# Minibinder design against a Pseudomonas ABC system middle component

The target is the middle component of a three-component ABC system from Pseudomonas, possibly a single domain of it.

Target sequence: MEGGDVRGLSEGEIVYNSPLGAFLLWTFARKYCMFSKSDSVPFELLFIVLPLLYHGETRKVISSTQSGSGLRIFSAKLSKSPAPTFVIQDRVLGFRGLSLRCISTSIGMNLIQLLPQEGMVRILNVDDSSAPTEFVNDLIKASEKLGRWFAEVDIQEITKLLRILL

The starting design is a helical minibinder of 66 residues: MKKSKRFAKFILETFKDMGLSPEEIKNFFKENPKFSKPVIPFLKENFDEFDDEEDVEKMKKVIDEL

The predicted pose of the binder on its target:
Amino acid sequence: MEGGDVRGLSEGEIVYNSPLGAFLLWTFARKYCMFSKSDSVPFELLFIVLPLLYHGETRKVISSTQSGSGLRIFSAKLSKSPAPTFVIQDRVLGFRGLSLRCISTSIGMNLIQLLPQEGMVRILNVDDSSAPTEFVNDLIKASEKLGRWFAEVDIQEITKLLRILL
Amino acid sequence: MKKSKRFAKFILETFKDMGLSPEEIKNFFKENPKFSKPVIPFLKENFDEFDDEEDVEKMKKVIDEL
Repeated sequence: MEGGDVRGLSEGEIVYNSPLGAFLLWTFARKYCMFSKSDSVPFELLFIVLPLLYHGETRKVISSTQSGSGLRIFSAKLSKSPAPTFVIQDRVLGFRGLSLRCISTSIGMNLIQLLPQEGMVRILNVDDSSAPTEFVNDLIKASEKLGRWFAEVDIQEITKLLRILL
Repeated sequence: MKKSKRFAKFILETFKDMGLSPEEIKNFFKENPKFSKPVIPFLKENFDEFDDEEDVEKMKKVIDEL
């Protein structure tokens, strides 16, 4: 049982924390909308975010990649890492349940709204007065980078670069 | 293909990938009313667009019992 140490939340605590995941999805969506100059995100993209953020090696690559570098540079750095080529796909599939729970939580928290007819999610305006820990702040920064990078390309190119099937 | 059809298919496939029983899906809908309110009518409008009739019949039964 790992938790409560001075370094913040364990990975187990992250996986079970739906409000954290919900907030990270909103953070991703907000930056996506900012850089795509729209108010909505393709629904399927929300299923890619947490699998990347909740993997330590992937998060290290996100952190070491400048926000202006773009998805193509990020994906190229991932393909050079020692991780297996199918790790991202396996995590996307394995995280389907958590991702859906976090999406549902974000809707319940009024962070996002579903637009089923359009296949999109719209961000909502929220006031956030939370004071995150250093670890949570690092997750927020990584989520923001993903939002910016995904906004530069369409979903077909995202899935191609990351070698995933949605 | 319509974006709406893609959304409905993705939702059904997600529930299938989670391996949930009909009762577990029913509980998910009950526990998440802001998600369920727009999603349930949308699924009902798009059932005819799916290849896997077993998944569709499972979801229809869940929705009928809500």

The target's site is mostly helical, spanning Phe43, Glu44 and Phe47, the stretch from Arg96 to Gly108, and Pro116 to Glu118. Strand residues Leu114 and Gly119 and loop residue Asn110 complete it.

All structures and binding changes here are computed, not measured in the lab. Each round mutates the reference, the best design so far, which stays in place unless a variant improves on it. Mutations always refer to the binder.

## Helix 1 and the surface around target Phe43

Round 1 tries Phe7→Tyr + Phe28→Met. Phe7, in helix 1, rests against target Phe43, Pro116 and Gly119, while Phe28, in helix 2, meets target Leu100 and Arg101. The pair leaves the binder's predicted hold far looser than the reference's. No reliable bound arrangement emerges. A hydroxyl may suit the nonpolar patch poorly, or methionine may replace the other ring badly; the effects cannot be separated.

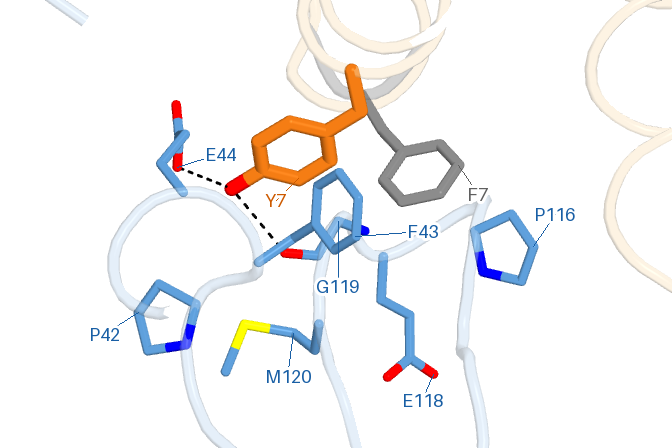
Phe7→Tyr near target Phe43, Pro116 and Gly119, with the old side chain gray, the new one orange and target residues blue. Each close-up shows one of several predicted models, with close polar atoms joined by dashes; a bond that most other predictions lack is treated as absent in the text.

Round 2 makes Lys3→Pro at the start of helix 1, where lysine lies against target Glu118. The bottom line is improved predicted binding, and this becomes the reference. Proline keeps that contact, and hydrogen bonds appear from binder Ser4's backbone to target Gln117's, from binder Arg6 to target Gly119's backbone, and from binder Asn32 to target Ser104. Proline suits a helix's first turn and may steady this end against the target.

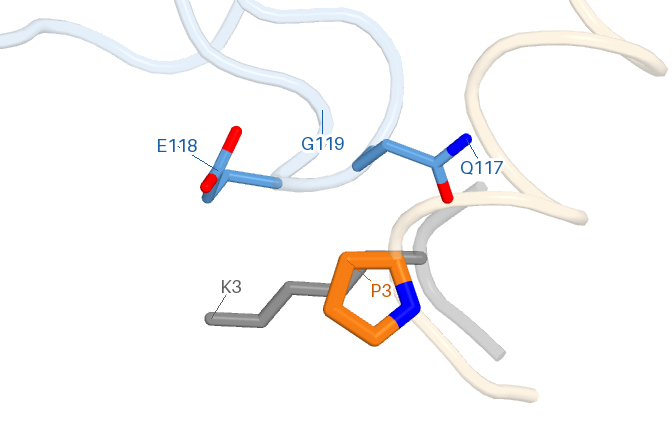
Lys3→Pro beside target Gln117, Glu118 and Gly119.

Round 3 tests Ile11→Val, where isoleucine touches target Phe43. If the binder takes on this mutation, its engagement will likely be preserved, so the reference stands. Valine still reaches the ring, suggesting that a smaller branched side chain suffices. Binder Lys34 loses its hydrogen bond to target Asn110 without evident cost.

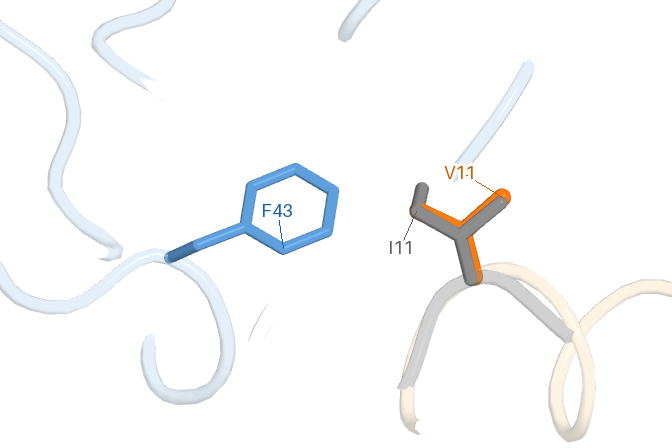
Ile11→Val beside target Phe43.

Round 4 introduces Arg6→Lys. The arginine lies against target Glu44, forms a salt bridge with it and hydrogen-bonds to target Gly119's backbone. The mutation is predicted to weaken binding. Lysine retains the salt bridge but neither of the other interactions, and binder Ser4 and Met18 also lose contacts. Charge alone seems insufficient: arginine's broad guanidinium group can serve several partners at once.

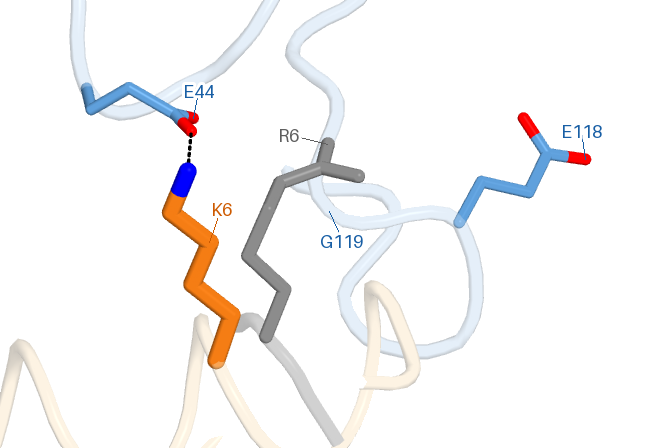
Arg6→Lys with target Glu44, Glu118 and Gly119.

Round 5 tries Phe7→Lys, replacing the ring that sits among target Phe43, Pro116 and Gly119. This leaves the modelled hold much looser. The binder has no dependable placement, probably because a charged group is costly to bury in this nonpolar patch.

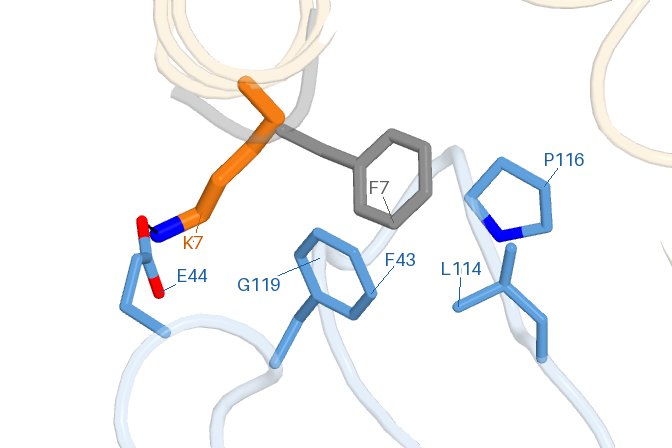
Phe7→Lys among target Phe43, Leu114, Pro116 and Gly119.

Round 6 combines Phe10→Leu + Glu13→Lys. Phe10 contacts target Phe43, Glu44, Phe47, Arg96 and Leu166, whereas Glu13 only grazes Leu166. The net prediction is improved binding, and both mutations enter the reference. Leu10 keeps to target Phe43, Glu44 and Phe47, and Lys13 lies against target Arg96 despite their like charges. Binder Phe7 and Pro38 now reach target Leu114, although Arg6 loses its bond to target Gly119. The smaller leucine may let the binder settle differently, but neither mutation can be credited alone.

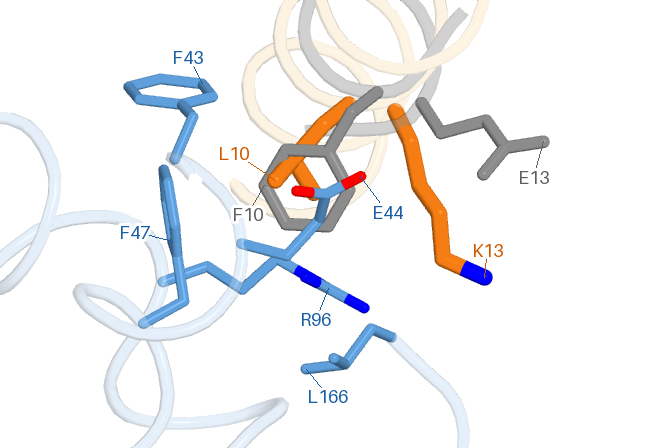
Phe10→Leu + Glu13→Lys with target Phe43, Glu44, Phe47, Arg96 and Leu166.

## Across the site, from target Phe43 to Ser104

Round 7 pairs Phe7→Leu + Phe35→Tyr. Phe7 now touches target Phe43, Leu114, Pro116 and Gly119; Phe35, in helix 3, covers target Leu100, Ser104, Ile107 and Leu114. With these mutations, engagement will likely be severely impaired. Leu7 keeps the same partners, but Tyr35 no longer reaches target Leu114, nor does binder Pro38. The hydroxyl may fit badly among aliphatic side chains, though Leu7 could share the blame.

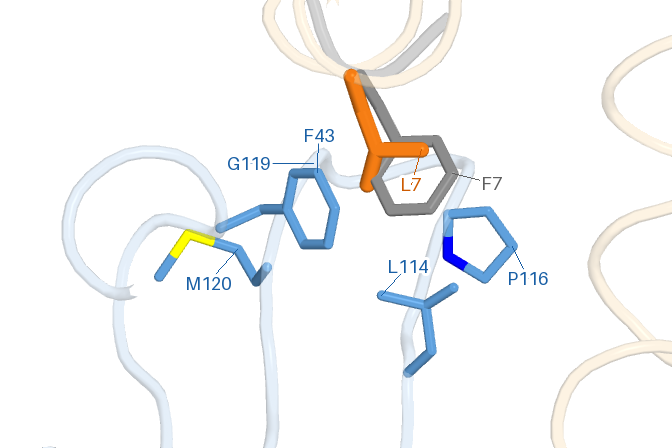
Phe7→Leu among target Phe43, Leu114, Pro116 and Gly119.

Round 8 makes Asn32→Tyr + Leu43→Phe. Asn32, in a loop, touches and hydrogen-bonds to target Ser104, while the binder's Leu43, in helix 3, has no consistent target contact. The pair improves predicted binding and is carried forward. Tyr32 rests on target Ser104 without the hydrogen bond, and the binder's new Phe43 likewise makes no lasting contact. Broader surface coverage or better packing within the binder could be responsible, but the contacts do not settle it.

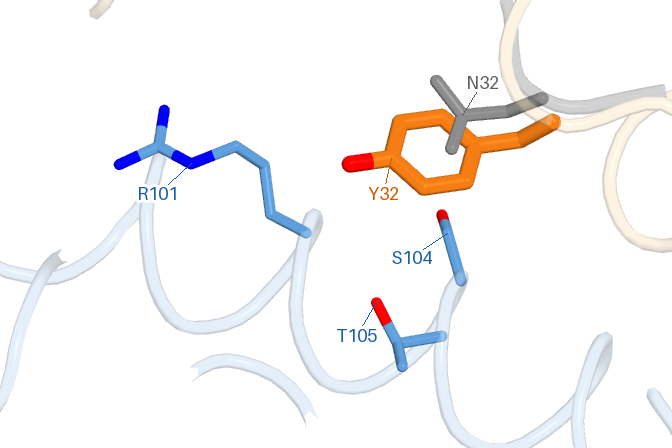
Asn32→Tyr near target Arg101, Ser104 and Thr105.

Round 9 tests Leu10→Ile + Asp17→Asn. Leu10 meets target Phe43, Glu44 and Phe47, and Asp17, further along helix 1, forms a salt bridge with target Arg96. The predicted hold stays about as it was, and the reference is unchanged. Ile10 keeps leucine's partners, while Asn17 touches target Arg96 without a salt bridge. That charge pair appears dispensable in this combination.

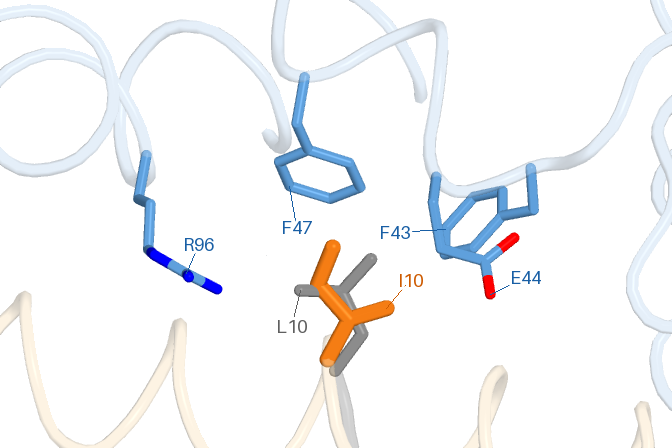
Leu10→Ile with target Phe43, Glu44, Phe47 and Arg96.

Round 10 tries Phe7→Leu + Phe35→Gln. Phe7 lies on target Phe43, Leu114 and Pro116, and Phe35 on target Leu100, Ser104, Ile107 and Leu114. The upshot is much poorer predicted binding. Leu7 keeps those partners and adds target Gly119, but Gln35 loses both target leucines. A polar amide probably covers this surface badly, although Leu7's contribution is again unresolved.

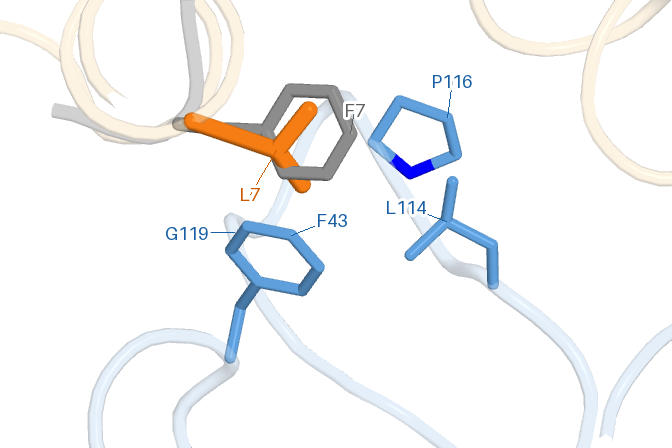
Phe7→Leu beside target Phe43, Leu114, Pro116 and Gly119.

## The target's Leu100 helix and its neighbors

Round 11 introduces Phe28→Leu, where the ring leans on target Leu100. If the binder adopts it, engagement will likely be impaired. Leucine hardly reaches that residue, and a new contact between binder Tyr32 and target Arg101 does not compensate. Helix 2 seems to need the ring's reach and breadth here.

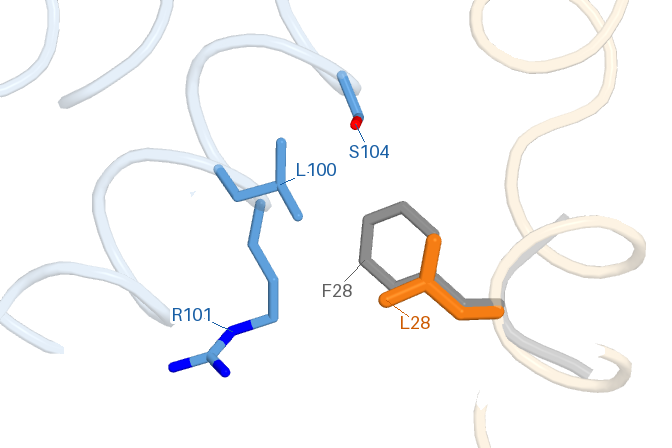
Phe28→Leu near target Leu100, Arg101 and Ser104.

Round 12 combines Tyr32→Ser + Phe42→Met. Tyr32 rests on target Ser104, and Phe42, in helix 3, on target Pro116 and Gln117. Together the mutations weaken predicted binding. Ser32 hydrogen-bonds to target Ser104, while Met42 retains only target Pro116. Binder Glu45 gains a bond to target Gln117 as Ser4 loses its own. The new polar contacts may not repay the lost packing, but neither mutation is isolated.

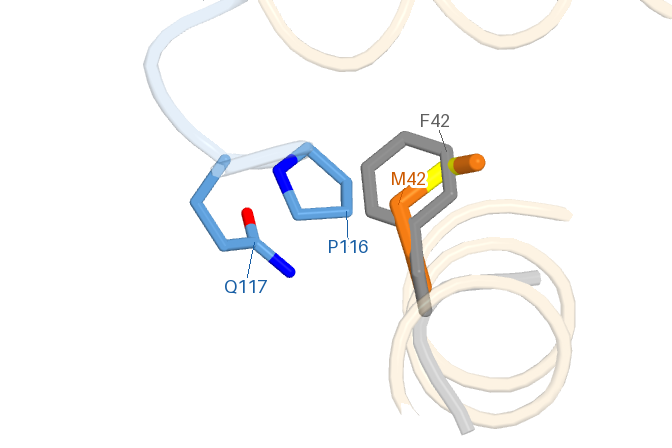
Phe42→Met beside target Pro116 and Gln117.

Round 13 makes Phe35→Met + Phe42→Ile, replacing the ring on target Leu100, Ser104, Ile107 and Leu114 and the ring on target Pro116 and Gln117. The modelled hold is left much as it was, so neither is adopted. Ile42 keeps both partners, while Met35 touches only target Ser104 and Ile107. Glutamine kept those same contacts in round 10, which suggests that nonpolar character matters more at position 35 than reaching every neighbor.

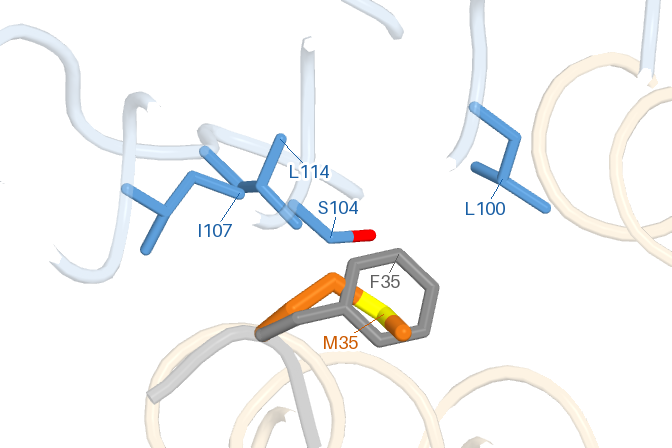
Phe35→Met among target Leu100, Ser104, Ile107 and Leu114.

Round 14 tests Phe35→Asn alone, at the same patch of target Leu100, Ser104, Ile107 and Leu114. The bottom line is far poorer predicted binding. Asparagine hydrogen-bonds to target Ser104 and touches Ile107 but leaves both leucines. This single mutation supports the inference that position 35 needs a sizable hydrophobic group, for which a hydrogen bond is no substitute.

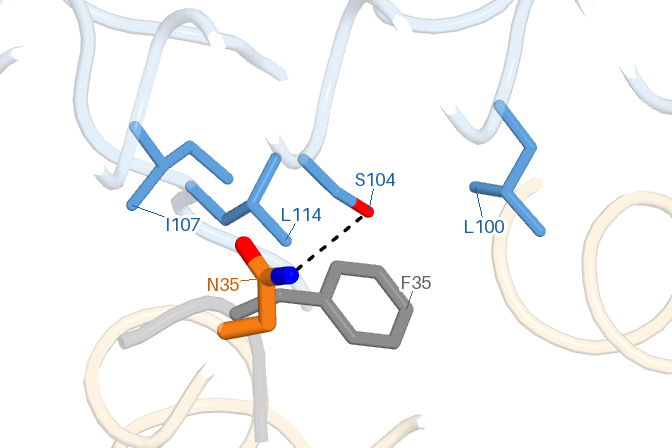
Phe35→Asn among target Leu100, Ser104, Ile107 and Leu114.

Round 15 pairs Ile11→Trp + Lys34→Arg. Ile11 touches target Phe43; Lys34, in helix 3, lies along target Ile107 and Gly108 and hydrogen-bonds to Asn110. With both changes, engagement will likely be greatly impaired. No trustworthy complex is modelled. Tryptophan may be too bulky for a space where valine suffices, though arginine cannot be cleared.

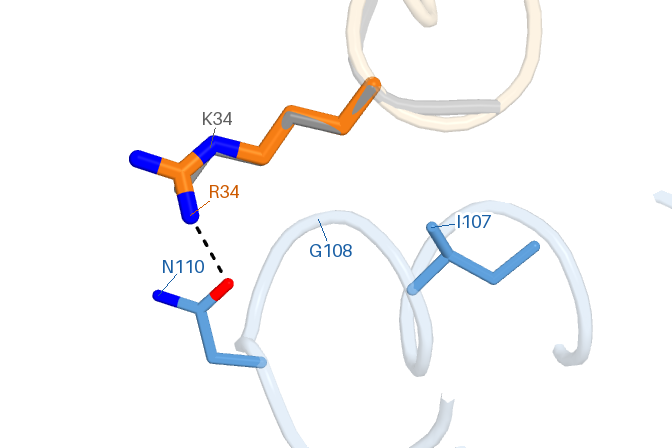
Lys34→Arg near target Ile107, Gly108 and Asn110.

Round 16 tries Phe15→Arg in helix 1, where the ring contacts target Leu100. The mutation is expected to weaken binding. Arginine finds no stable partner on the target, and binder Ser4 loses its backbone bond to target Gln117. A charged side chain is probably a poor cover for leucine.

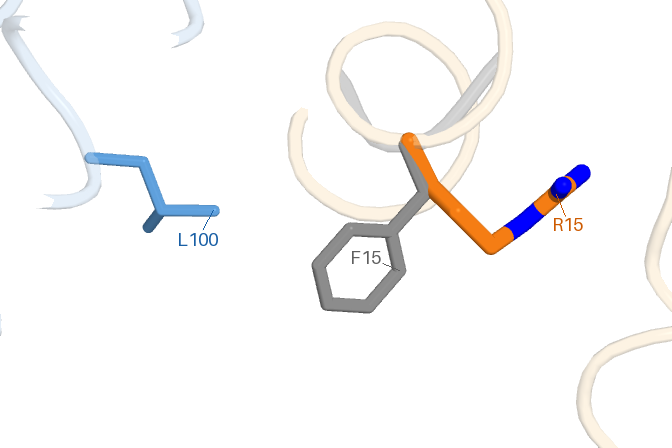
Phe15→Arg near target Leu100.

Round 17 combines Phe7→Met + Tyr32→Ala. Phe7 sits on target Phe43, Leu114 and Pro116, and Tyr32 on target Ser104. The predicted hold remains about the same, and the reference stands. Met7 contacts target Phe43, Pro116 and Gly119, while Ala32 only brushes target Ser104. Neither ring appears essential in this pairing, so tyrosine's surface coverage is an uncertain explanation for round 8.

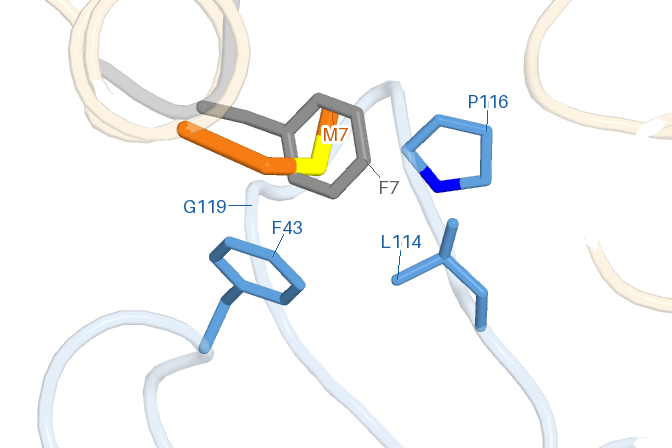
Phe7→Met among target Phe43, Leu114, Pro116 and Gly119.

## The complete interface

The best design comes from round 8 and carries Lys3→Pro + Phe10→Leu + Glu13→Lys + Asn32→Tyr + Leu43→Phe. It is predicted to bind far better than the start, with a confidently modelled interface.

Final sequence: MKPSKRFAKLILKTFKDMGLSPEEIKNFFKEYPKFSKPVIPFFKENFDEFDDEEDVEKMKKVIDEL

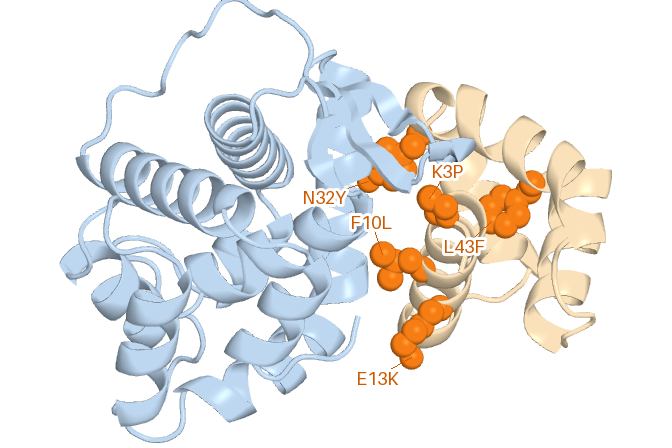
The whole final complex, with the target pale blue, the binder pale orange and side chains that differ from the start as orange spheres.

The predictions favor hydrophobic side chains at binder position 7, against target Phe43 and Pro116, and at position 35, against target Leu100, Ile107 and Leu114. Phenylalanine serves at both, and methionine is tolerated at each in the pairs tested. Target Leu100 also favors phenylalanine at binder positions 15 and 28, while modest aliphatic residues at 10 and 11 suit target Phe43.

At the edges, the predictions favor proline at binder position 3, arginine at 6 facing target Glu44, and phenylalanine or possibly isoleucine at 42, over target Pro116 and Gln117. Lys13, Tyr32 and the binder's Phe43 are supported only as members of their pairs.

The clearest changes to avoid are lysine at 6 or 7, arginine at 15, leucine at 28 and asparagine at 35. Tyrosine or leucine at 7, tyrosine or glutamine at 35, and tryptophan at 11 are suspect, though tested only in combination. Overall, the predictions favor covering this target's nonpolar patches over trading that cover for polar contacts.